Interface edits in a minibinder against enamine/imine deaminase

The target is enamine/imine deaminase: MSNRINISSGSEWEPKIGYSRAVRIGNQVAVSGTTAPGETLNDQTRAALDTIKAALEEAGASLGDVIRTRMYLRDMSQWEQAALAHGEVFGDIRPATTILEVSSLIDPALLIEIEADAVLS

Starting binder: MDPELERLLAELRALYREMVALYRTDPARVRRLEPQSFAVLRRIAERVGDEGTYEAYKRAYEENGGSVGPGSPIFTVDEYILYYRRKARQ

In silico complex, binder last:
């Protein structure tokens, strides 16, 4: 498919700041930075990946199509919690992955934000 | 399907929509709405058995000056809705 499809989260902020949950053009999908609630970094990572999975499926893709992930952490000393959750989801897929520490996320309770890119074969 | 959970989620979204509409023109009103949003979040957390997530988030806001700010849960309400719907199914 060569046409552009913007996948909406339903948020009224989408038109105000110009973003989408995900965008598909042809066989490429980009999923916006995604966060989730959760008590621990492991919990938030798992929940965010579930939301990314749902966005990919709405775009006609799957986790198996993911070629790139980026994980933005508030506290790099906790990296293993995020990495282990990521590994449970992507252990057989093995996307190109980046892990970085950032000074803040949009909400002080958020420990991680994740973005993903997918390419359908 | 849990109709009471959906009612609480709709109430949360309505509160956040009001805070978004007012945050530039009436920040004092937004700060008065914040306790209502946390009351709704508490009820959701109690209903799905996830009080630990609620308490962690409430503590983070209290430590961050007692304010959710215009970008905080206002931008994350859709993630809250998705998370709690999934939590209720587990």
């Amino acid at each position: 498919m060569s046409n552009r499809i913007n996948i909406s989260s339903g948020s009224e902020w989408e038109p105000k700041i110009g973003y989408s949950r995900a965008v598909r053009i042809g066989n490429q999908v980009a999923v916006s930075g995604t966060t989730a609630p959760g008590e621990t970094l492991n919990d938030q990572t798992r929940a965010a990946l579930d939301t990314i999975k749902a966005a990919l499926e709405e775009a006609g893709a799957s986790l198996g199509d993911v070629i790139r992930t980026r994980m933005y952490l508030r506290d790099m000393s906790q990296w293993e919690q995020a990495a282990l959750a990521h590994g449970e989801v992507f252990g057989d897929i093995r996307p190109a992955t980046t892990i970085l520490e950032v000074s803040s996320l949009i909400d002080p309770a958020l420990l991680i934000e994740i973005e993903a890119d997918a390419v359908l074969s | 399907m849990d109709p009471e959970l959906e009612r609480l989620l709709a109430e949360l979204r309505a509160l956040y929509r009001e805070m978004v509409a007012l945050y530039r023109t009436d920040p004092a009103r937004v700060r008065r709405l914040e306790p209502q949003s946390f009351a709704v979040l508490r009820r959701i957390a109690e209903r799905v058995g996830d009080e630990g997530t609620y308490e962690a988030y409430k503590r983070a806001y209290e430590e961050n000056g007692g304010s959710v700010g215009p970008g905080s849960p206002i931008f994350t309400v859709d993630e809250y809705i998705l998370y709690y719907r999934r939590k209720a199914r587990q």

All structures and outcomes here are computed predictions, untested by experiment.

1. The binder takes lysine in place of Thr53 and isoleucine in place of both Glu79 and Tyr80. Originally, Thr53 touches target Pro37 and Gly38, Glu79 forms a salt bridge with target Arg21 and touches Thr35, and Tyr80 rests on target Pro37. The variant is predicted to destabilize the complex greatly. No reliable binding arrangement emerges, and the edits' effects cannot be separated.

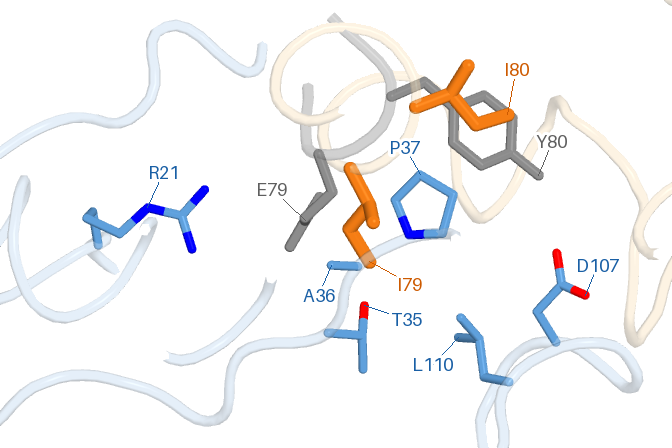
Isoleucine in place of Glu79 and Tyr80, with old side chains gray, new ones orange, and target residues, including Arg21 and Pro37, blue. Each close-up shows one of several predicted models, with close polar atoms joined by dashes; the text follows the consensus of the predictions, so the two can differ.

2. This variant has histidine in place of Arg17, leucine in place of Phe75 and isoleucine in place of Arg86. Arg17 pairs with target Glu12, Phe75 contacts target Trp13 and Ile106, and Arg86 hydrogen-bonds to target Thr51 and the Ala47 backbone. The edits are expected to hurt. The binder's placement becomes uncertain, possibly because the arginines' polar contacts are lost.

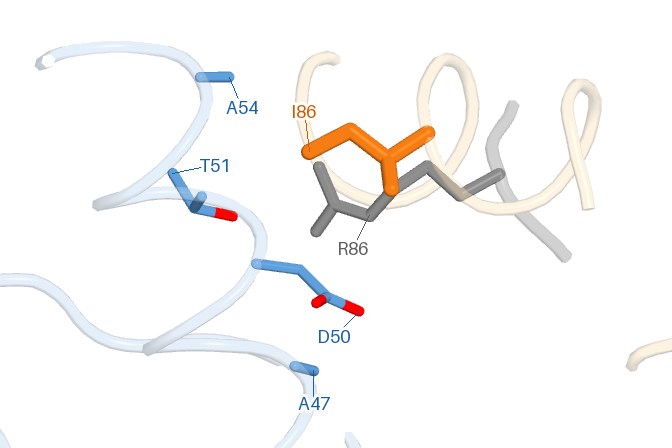
Isoleucine in place of Arg86, near target Ala47, Asp50 and Thr51.

3. Histidine goes in place of Arg13, which has no lasting target contact, and phenylalanine in place of Tyr83, which lies against target Pro37 and Ala47. The predicted effect is strongly negative, with no dependable pose. The tyrosine hydroxyl may matter, although the Arg13 edit could also be responsible.

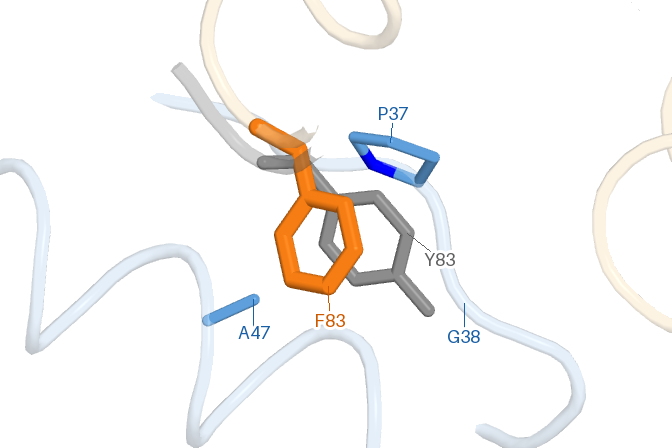
Phenylalanine in place of Tyr83, near target Pro37 and Ala47.

4. Isoleucine stands in place of both Tyr23, which touches target Trp13, and Thr53, which touches target Pro37 and Gly38. This is predicted to diminish binding sharply. The binder cannot be placed reliably, perhaps because position 53 has little room for a larger side chain.

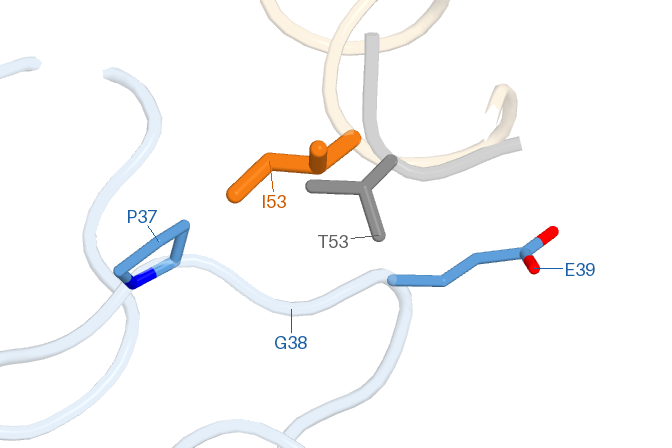
Isoleucine in place of Thr53, near target Pro37 and Gly38.

5. The edits are lysine in place of Arg13, arginine in place of Tyr61 and valine in place of Tyr83. Only Tyr83 has steady partners, target Pro37 and Ala47. The combination is expected to hurt badly, leaving the pose unresolved. Valine may be too short to cover the ring's patch, but Arg13 again changes alongside it.

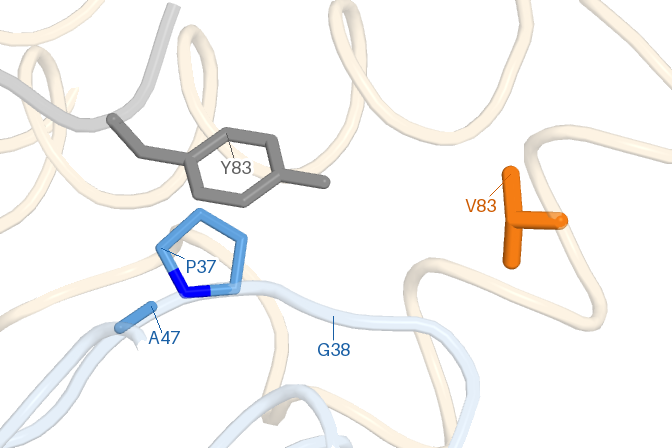
Valine in place of Tyr83, near target Pro37 and Ala47.

6. Tyrosine goes in place of Gly52 and Thr53, and histidine in place of Leu82. Gly52 grazes target Glu39, Thr53 meets target Pro37 and Gly38, and Leu82 brushes target Arg21 and Thr51. The variant is predicted to destabilize the complex severely. No convincing pose remains, and the added rings plausibly crowd the target loop.

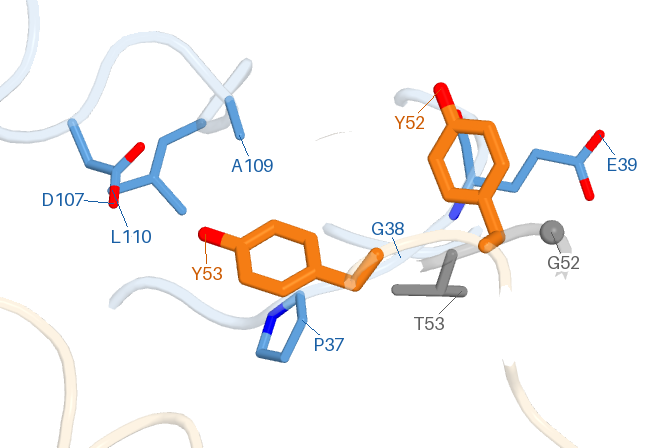
Tyrosine in place of Gly52 and Thr53, near target Pro37, Gly38 and Glu39.

7. Next come tyrosine in place of Lys58, threonine in place of Asn64 and leucine in place of Ile74. Lys58 has no steady partner, Asn64 touches target Pro108, and Ile74 touches target Trp13. Predicted binding is essentially unchanged. Thr64 keeps its contact and Leu74 moves to target Ile106, while binder Ala60 gains target Pro108 and binder Glu79 loses packing against target Thr35. These shifts may balance out.

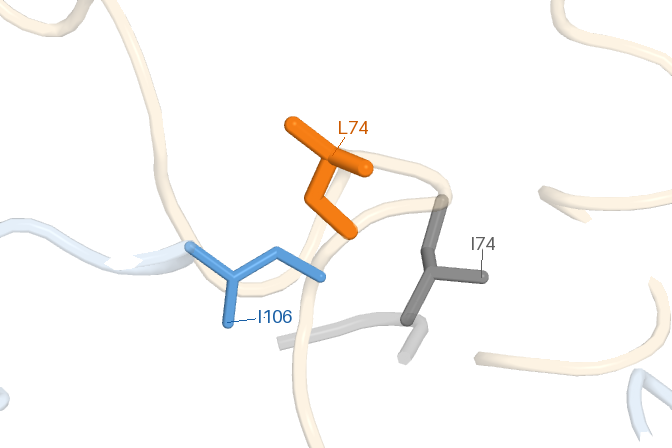
Leucine in place of Ile74, near target Ile106.

8. The binder takes tryptophan in place of Tyr23, phenylalanine in place of Tyr57 and tyrosine in place of Phe75. Tyr23 contacts target Trp13, Tyr57 target Ala109, and Phe75 target Trp13 and Ile106. The predicted effect is neutral. Each new ring keeps the same partners, suggesting that these sites accept related aromatics.

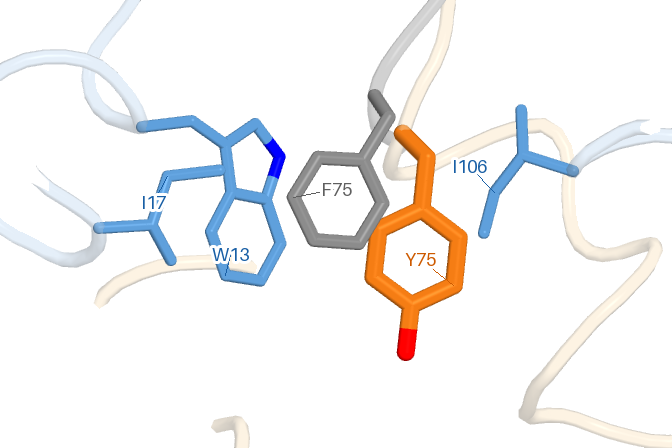
Tyrosine in place of Phe75, near target Trp13, Ile17 and Ile106.

9. This variant has proline in place of Tyr23, methionine in place of Pro73 and alanine in place of Glu79. The old residues respectively touch target Trp13, graze target Asp107, and engage target Arg21 and Thr35. The edits are expected neither to help nor to hurt. Pro23 loses contact, Met73 still grazes Asp107, and Ala79 only skims target Thr35 and Pro37. The ring and salt bridge seem dispensable, though new packing of binder Leu82 against target Thr51 may compensate.

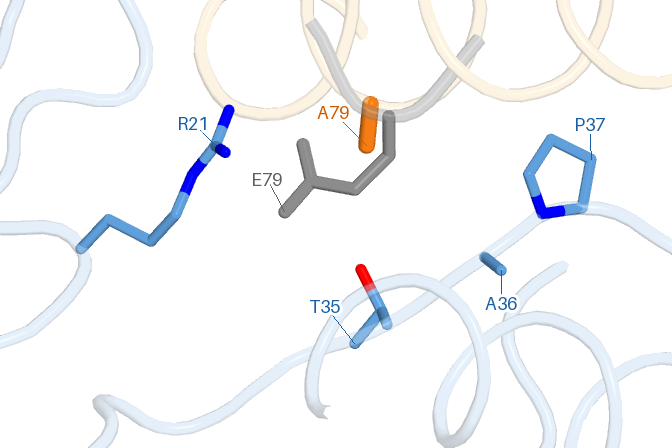
Alanine in place of Glu79, near target Arg21, Thr35 and Pro37.

10. Leucine goes in place of Ile74, which touches target Trp13, and glutamine in place of Glu79, the partner of target Arg21 and Thr35. Predicted binding stays about level. Leu74 hardly reaches Trp13, while Gln79 hydrogen-bonds to the backbone and side chain of Thr35, possibly offsetting the lost salt bridge.

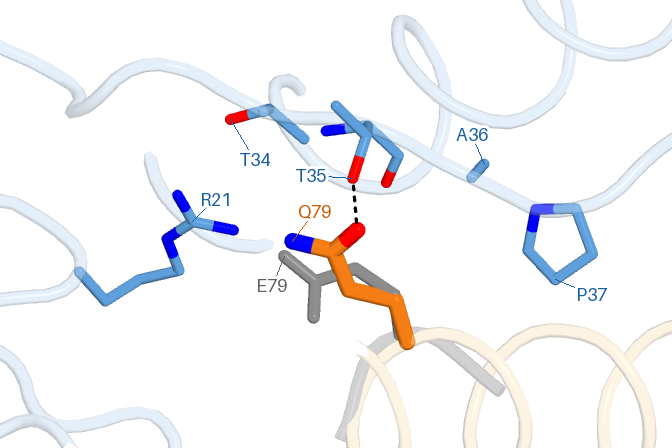
Glutamine in place of Glu79, near target Arg21 and Thr35.

11. The edits are glutamate in place of Arg17, which pairs with target Glu12, and threonine in place of Val20, which rests on target Trp13. They are predicted to diminish binding, and the pose becomes uncertain. Repulsion from Glu12 and a more polar neighbor for Trp13 are both plausible causes.

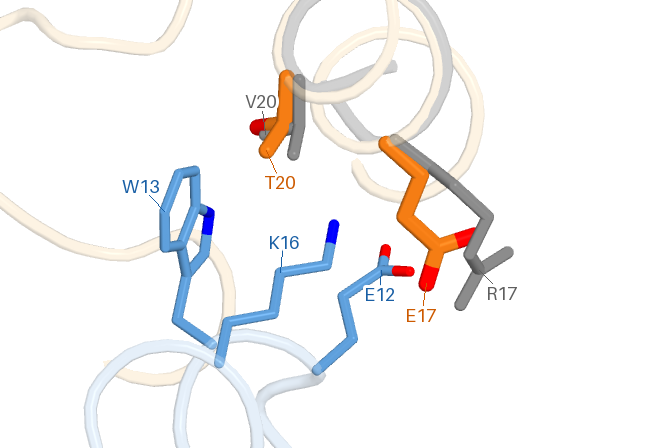
Glutamate in place of Arg17 and threonine in place of Val20, near target Glu12 and Trp13.

12. Tryptophan stands in place of Glu79, which engages target Arg21 and Thr35, and isoleucine in place of Tyr80, which covers target Pro37. The predicted effect is strongly negative, with no trustworthy placement. Since alanine and glutamine are tolerated at 79, tryptophan's bulk or the missing Tyr80 ring is a likelier cause than the lost charge.

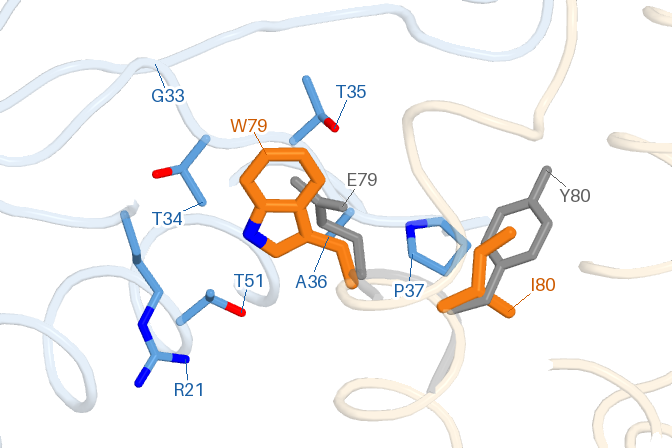
Tryptophan in place of Glu79 and isoleucine in place of Tyr80, near target Arg21, Thr35 and Pro37.

13. The starting binder, still the best design so far, takes alanine in place of Thr53, glutamate in place of Asp78 and glutamine in place of Leu82. Thr53 touches target Pro37 and Gly38, Asp78 touches target Ser11, and Leu82 grazes target Arg21 and Thr51. The variant is predicted to stabilize the complex, and all three edits carry forward. Ala53 keeps Gly38, Glu78 reaches target Gly10 as well as Ser11, and Gln82 makes no steady contact. Less bulk at 53 and longer reach at 78 may both contribute.

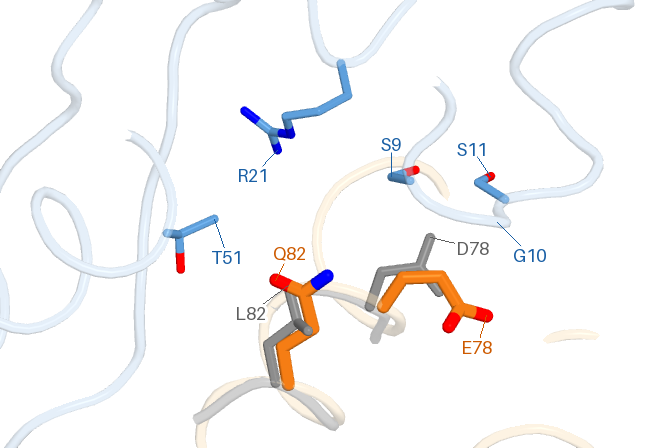
Glutamate in place of Asp78 and glutamine in place of Leu82, with target Gly10, Ser11, Arg21 and Thr51.

14. Valine goes in place of Tyr57, tyrosine in place of Asn64 and valine in place of Ser72. Tyr57 touches target Ala109, Asn64 touches target Pro108, and Ser72 now hydrogen-bonds to target Asp107. Against the best design so far, this is expected to hurt greatly. The binder shifts: Tyr64 retains Pro108, but Val57 only brushes Ala109 and Val72 loses contact, suggesting a poorer fit along this target loop.

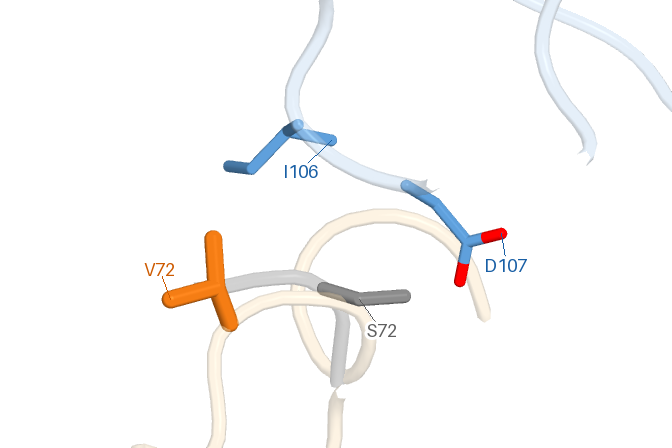
Valine in place of Ser72, near target Ile106 and Asp107.

15. This variant has glutamate in place of Tyr23, leucine in place of Ser72 and glycine in place of Tyr80. The old residues respectively graze target Trp13, hydrogen-bond to target Asp107 and cover target Pro37. It is predicted to diminish binding steeply, with no credible pose. Glycine removes a ring and may loosen the helix, while leucine may be too large beside Asp107.

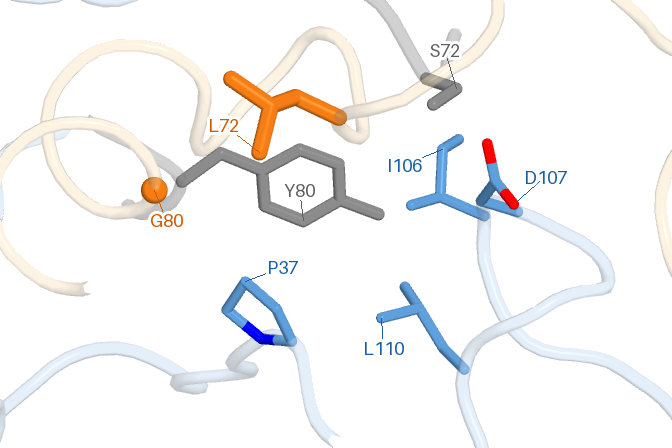
Glycine in place of Tyr80 and leucine in place of Ser72, near target Pro37 and Asp107.

16. The edits are serine in place of Ala60 and alanine in place of both Glu62 and Ser72. Ala60 touches target Ala109, Glu62 has no steady partner, and Ser72 hydrogen-bonds to target Asp107. The variant is predicted to boost binding and becomes the best design so far. Ser60 adds a hydrogen bond to the Ala109 backbone, and Ala72 still touches Asp107. Binder Asn64 and Tyr80 gain hydrogen bonds to the target's Pro108 backbone and Asp107 respectively, and binder Tyr57 reaches target Leu110. Together these probably outweigh the bond lost at 72.

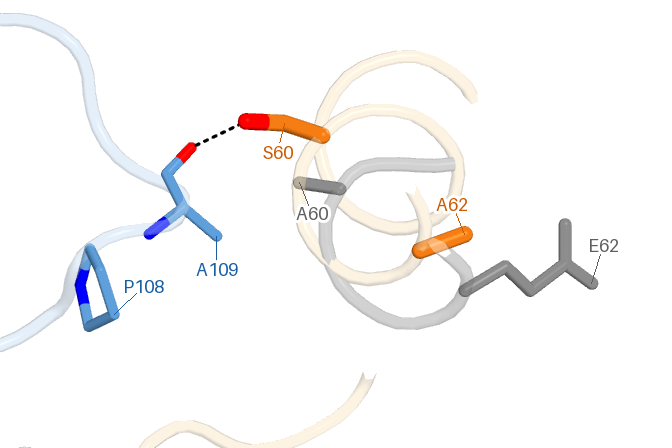
Serine in place of Ala60 and alanine in place of Glu62, with target Pro108 and Ala109.

17. Alanine goes in place of Pro73 and methionine in place of Val77, where neither old residue steadily contacts the target. The predicted effect is positive, and both edits are kept. The new residues also lack target partners, but binder Arg17 gains target Trp13 and the binder's Ile74 backbone hydrogen-bonds to target Ser11, while binder Glu79 loses packing against target Thr35. The benefit may be indirect, as alanine and methionine both suit helices.

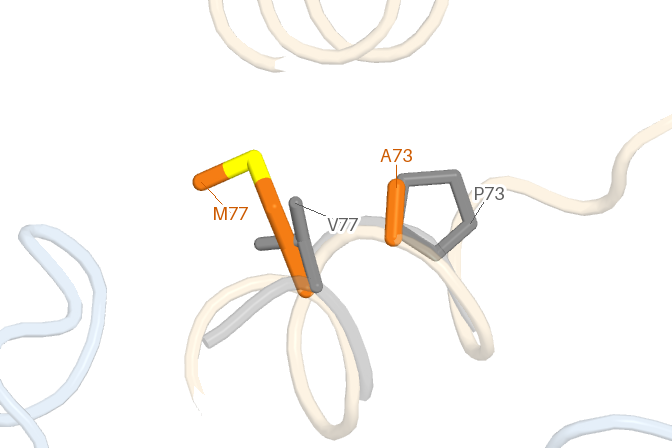
Alanine in place of Pro73 and methionine in place of Val77, with no target residue close enough to draw.

18. The binder takes glutamate in place of Arg24, lysine in place of Ser67 and asparagine in place of Val68, all at positions without lasting target contact. This is predicted to destabilize the complex markedly. Asn68 touches target Pro108 and binder Arg86 gains packing against target Thr51. However, binder Arg17 and Val20 lose target Trp13, and binder Tyr57 loses target Leu110, which may explain the decline.

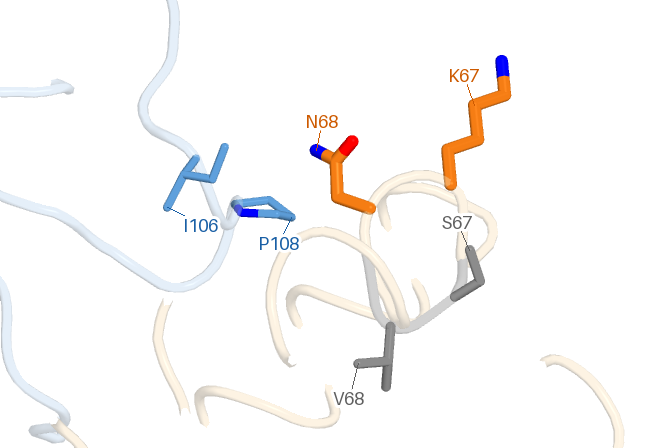
Lysine in place of Ser67 and asparagine in place of Val68, with target Ile106 and Pro108.

19. Glutamate stands in place of binder Arg43 and histidine in place of binder Asp50, where neither original has a steady target partner. The edits are expected to hurt severely, and the pose becomes unreliable. The interface contacts do not explain this.

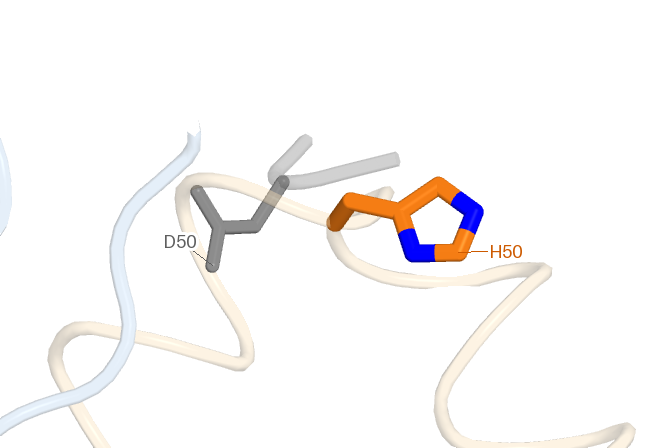
Histidine in place of binder Asp50, with no target residue close enough to draw.

The best design overall is variant 17, which accumulates the edits of variants 13, 16 and 17. It is predicted to bind far better than the starting binder, with a confidently modelled interface.

Final binder: MDPELERLLAELRALYREMVALYRTDPARVRRLEPQSFAVLRRIAERVGDEGAYEAYKRSYAENGGSVGPGAAIFTMEEYIQYYRRKARQ

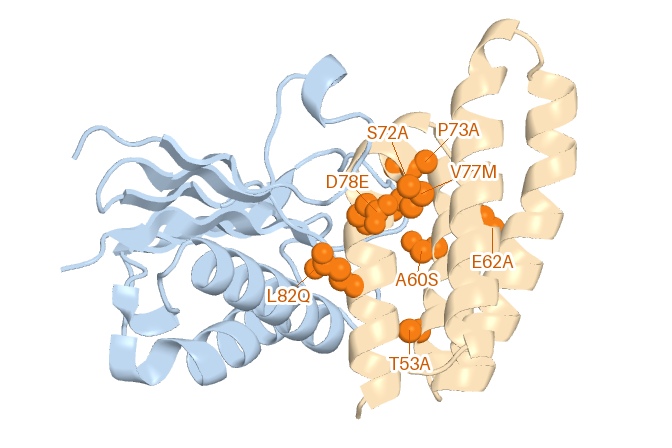
The final complex, with the target pale blue, the binder pale orange and side chains that differ from the start as orange spheres.

The predictions favor aromatic side chains against the target's loops: binder Tyr80 and Tyr83 on target Pro37, binder Tyr57 on target Ala109 and Leu110, and binder Phe75 among target Ile17, Tyr19 and Ile106. Tyr57 and Tyr80 also hydrogen-bond to target Asp107, although phenylalanine at 57 is tolerated in the starting binder.

Around these rings, they favor binder Arg17 opposite target Glu12, nonpolar residues at binder positions 20 and 74 beside target Trp13, and binder Glu78 along target Ser9 to Ser11. Binder Ser60 supplies a hydrogen bond to the target's Ala109 backbone, and binder Arg86 bonds to target Ala47 and Thr51. Binder Glu79 engages target Arg21 and Thr35, but its charge appears optional.

Small residues are favored at binder positions 53 and 72. The predictions argue against bulk there, removing the rings at 57, 80 or 83, and placing an acid at 17. Positions outside the interface also deserve caution. Because every variant combines edits, each single-position preference remains an inference.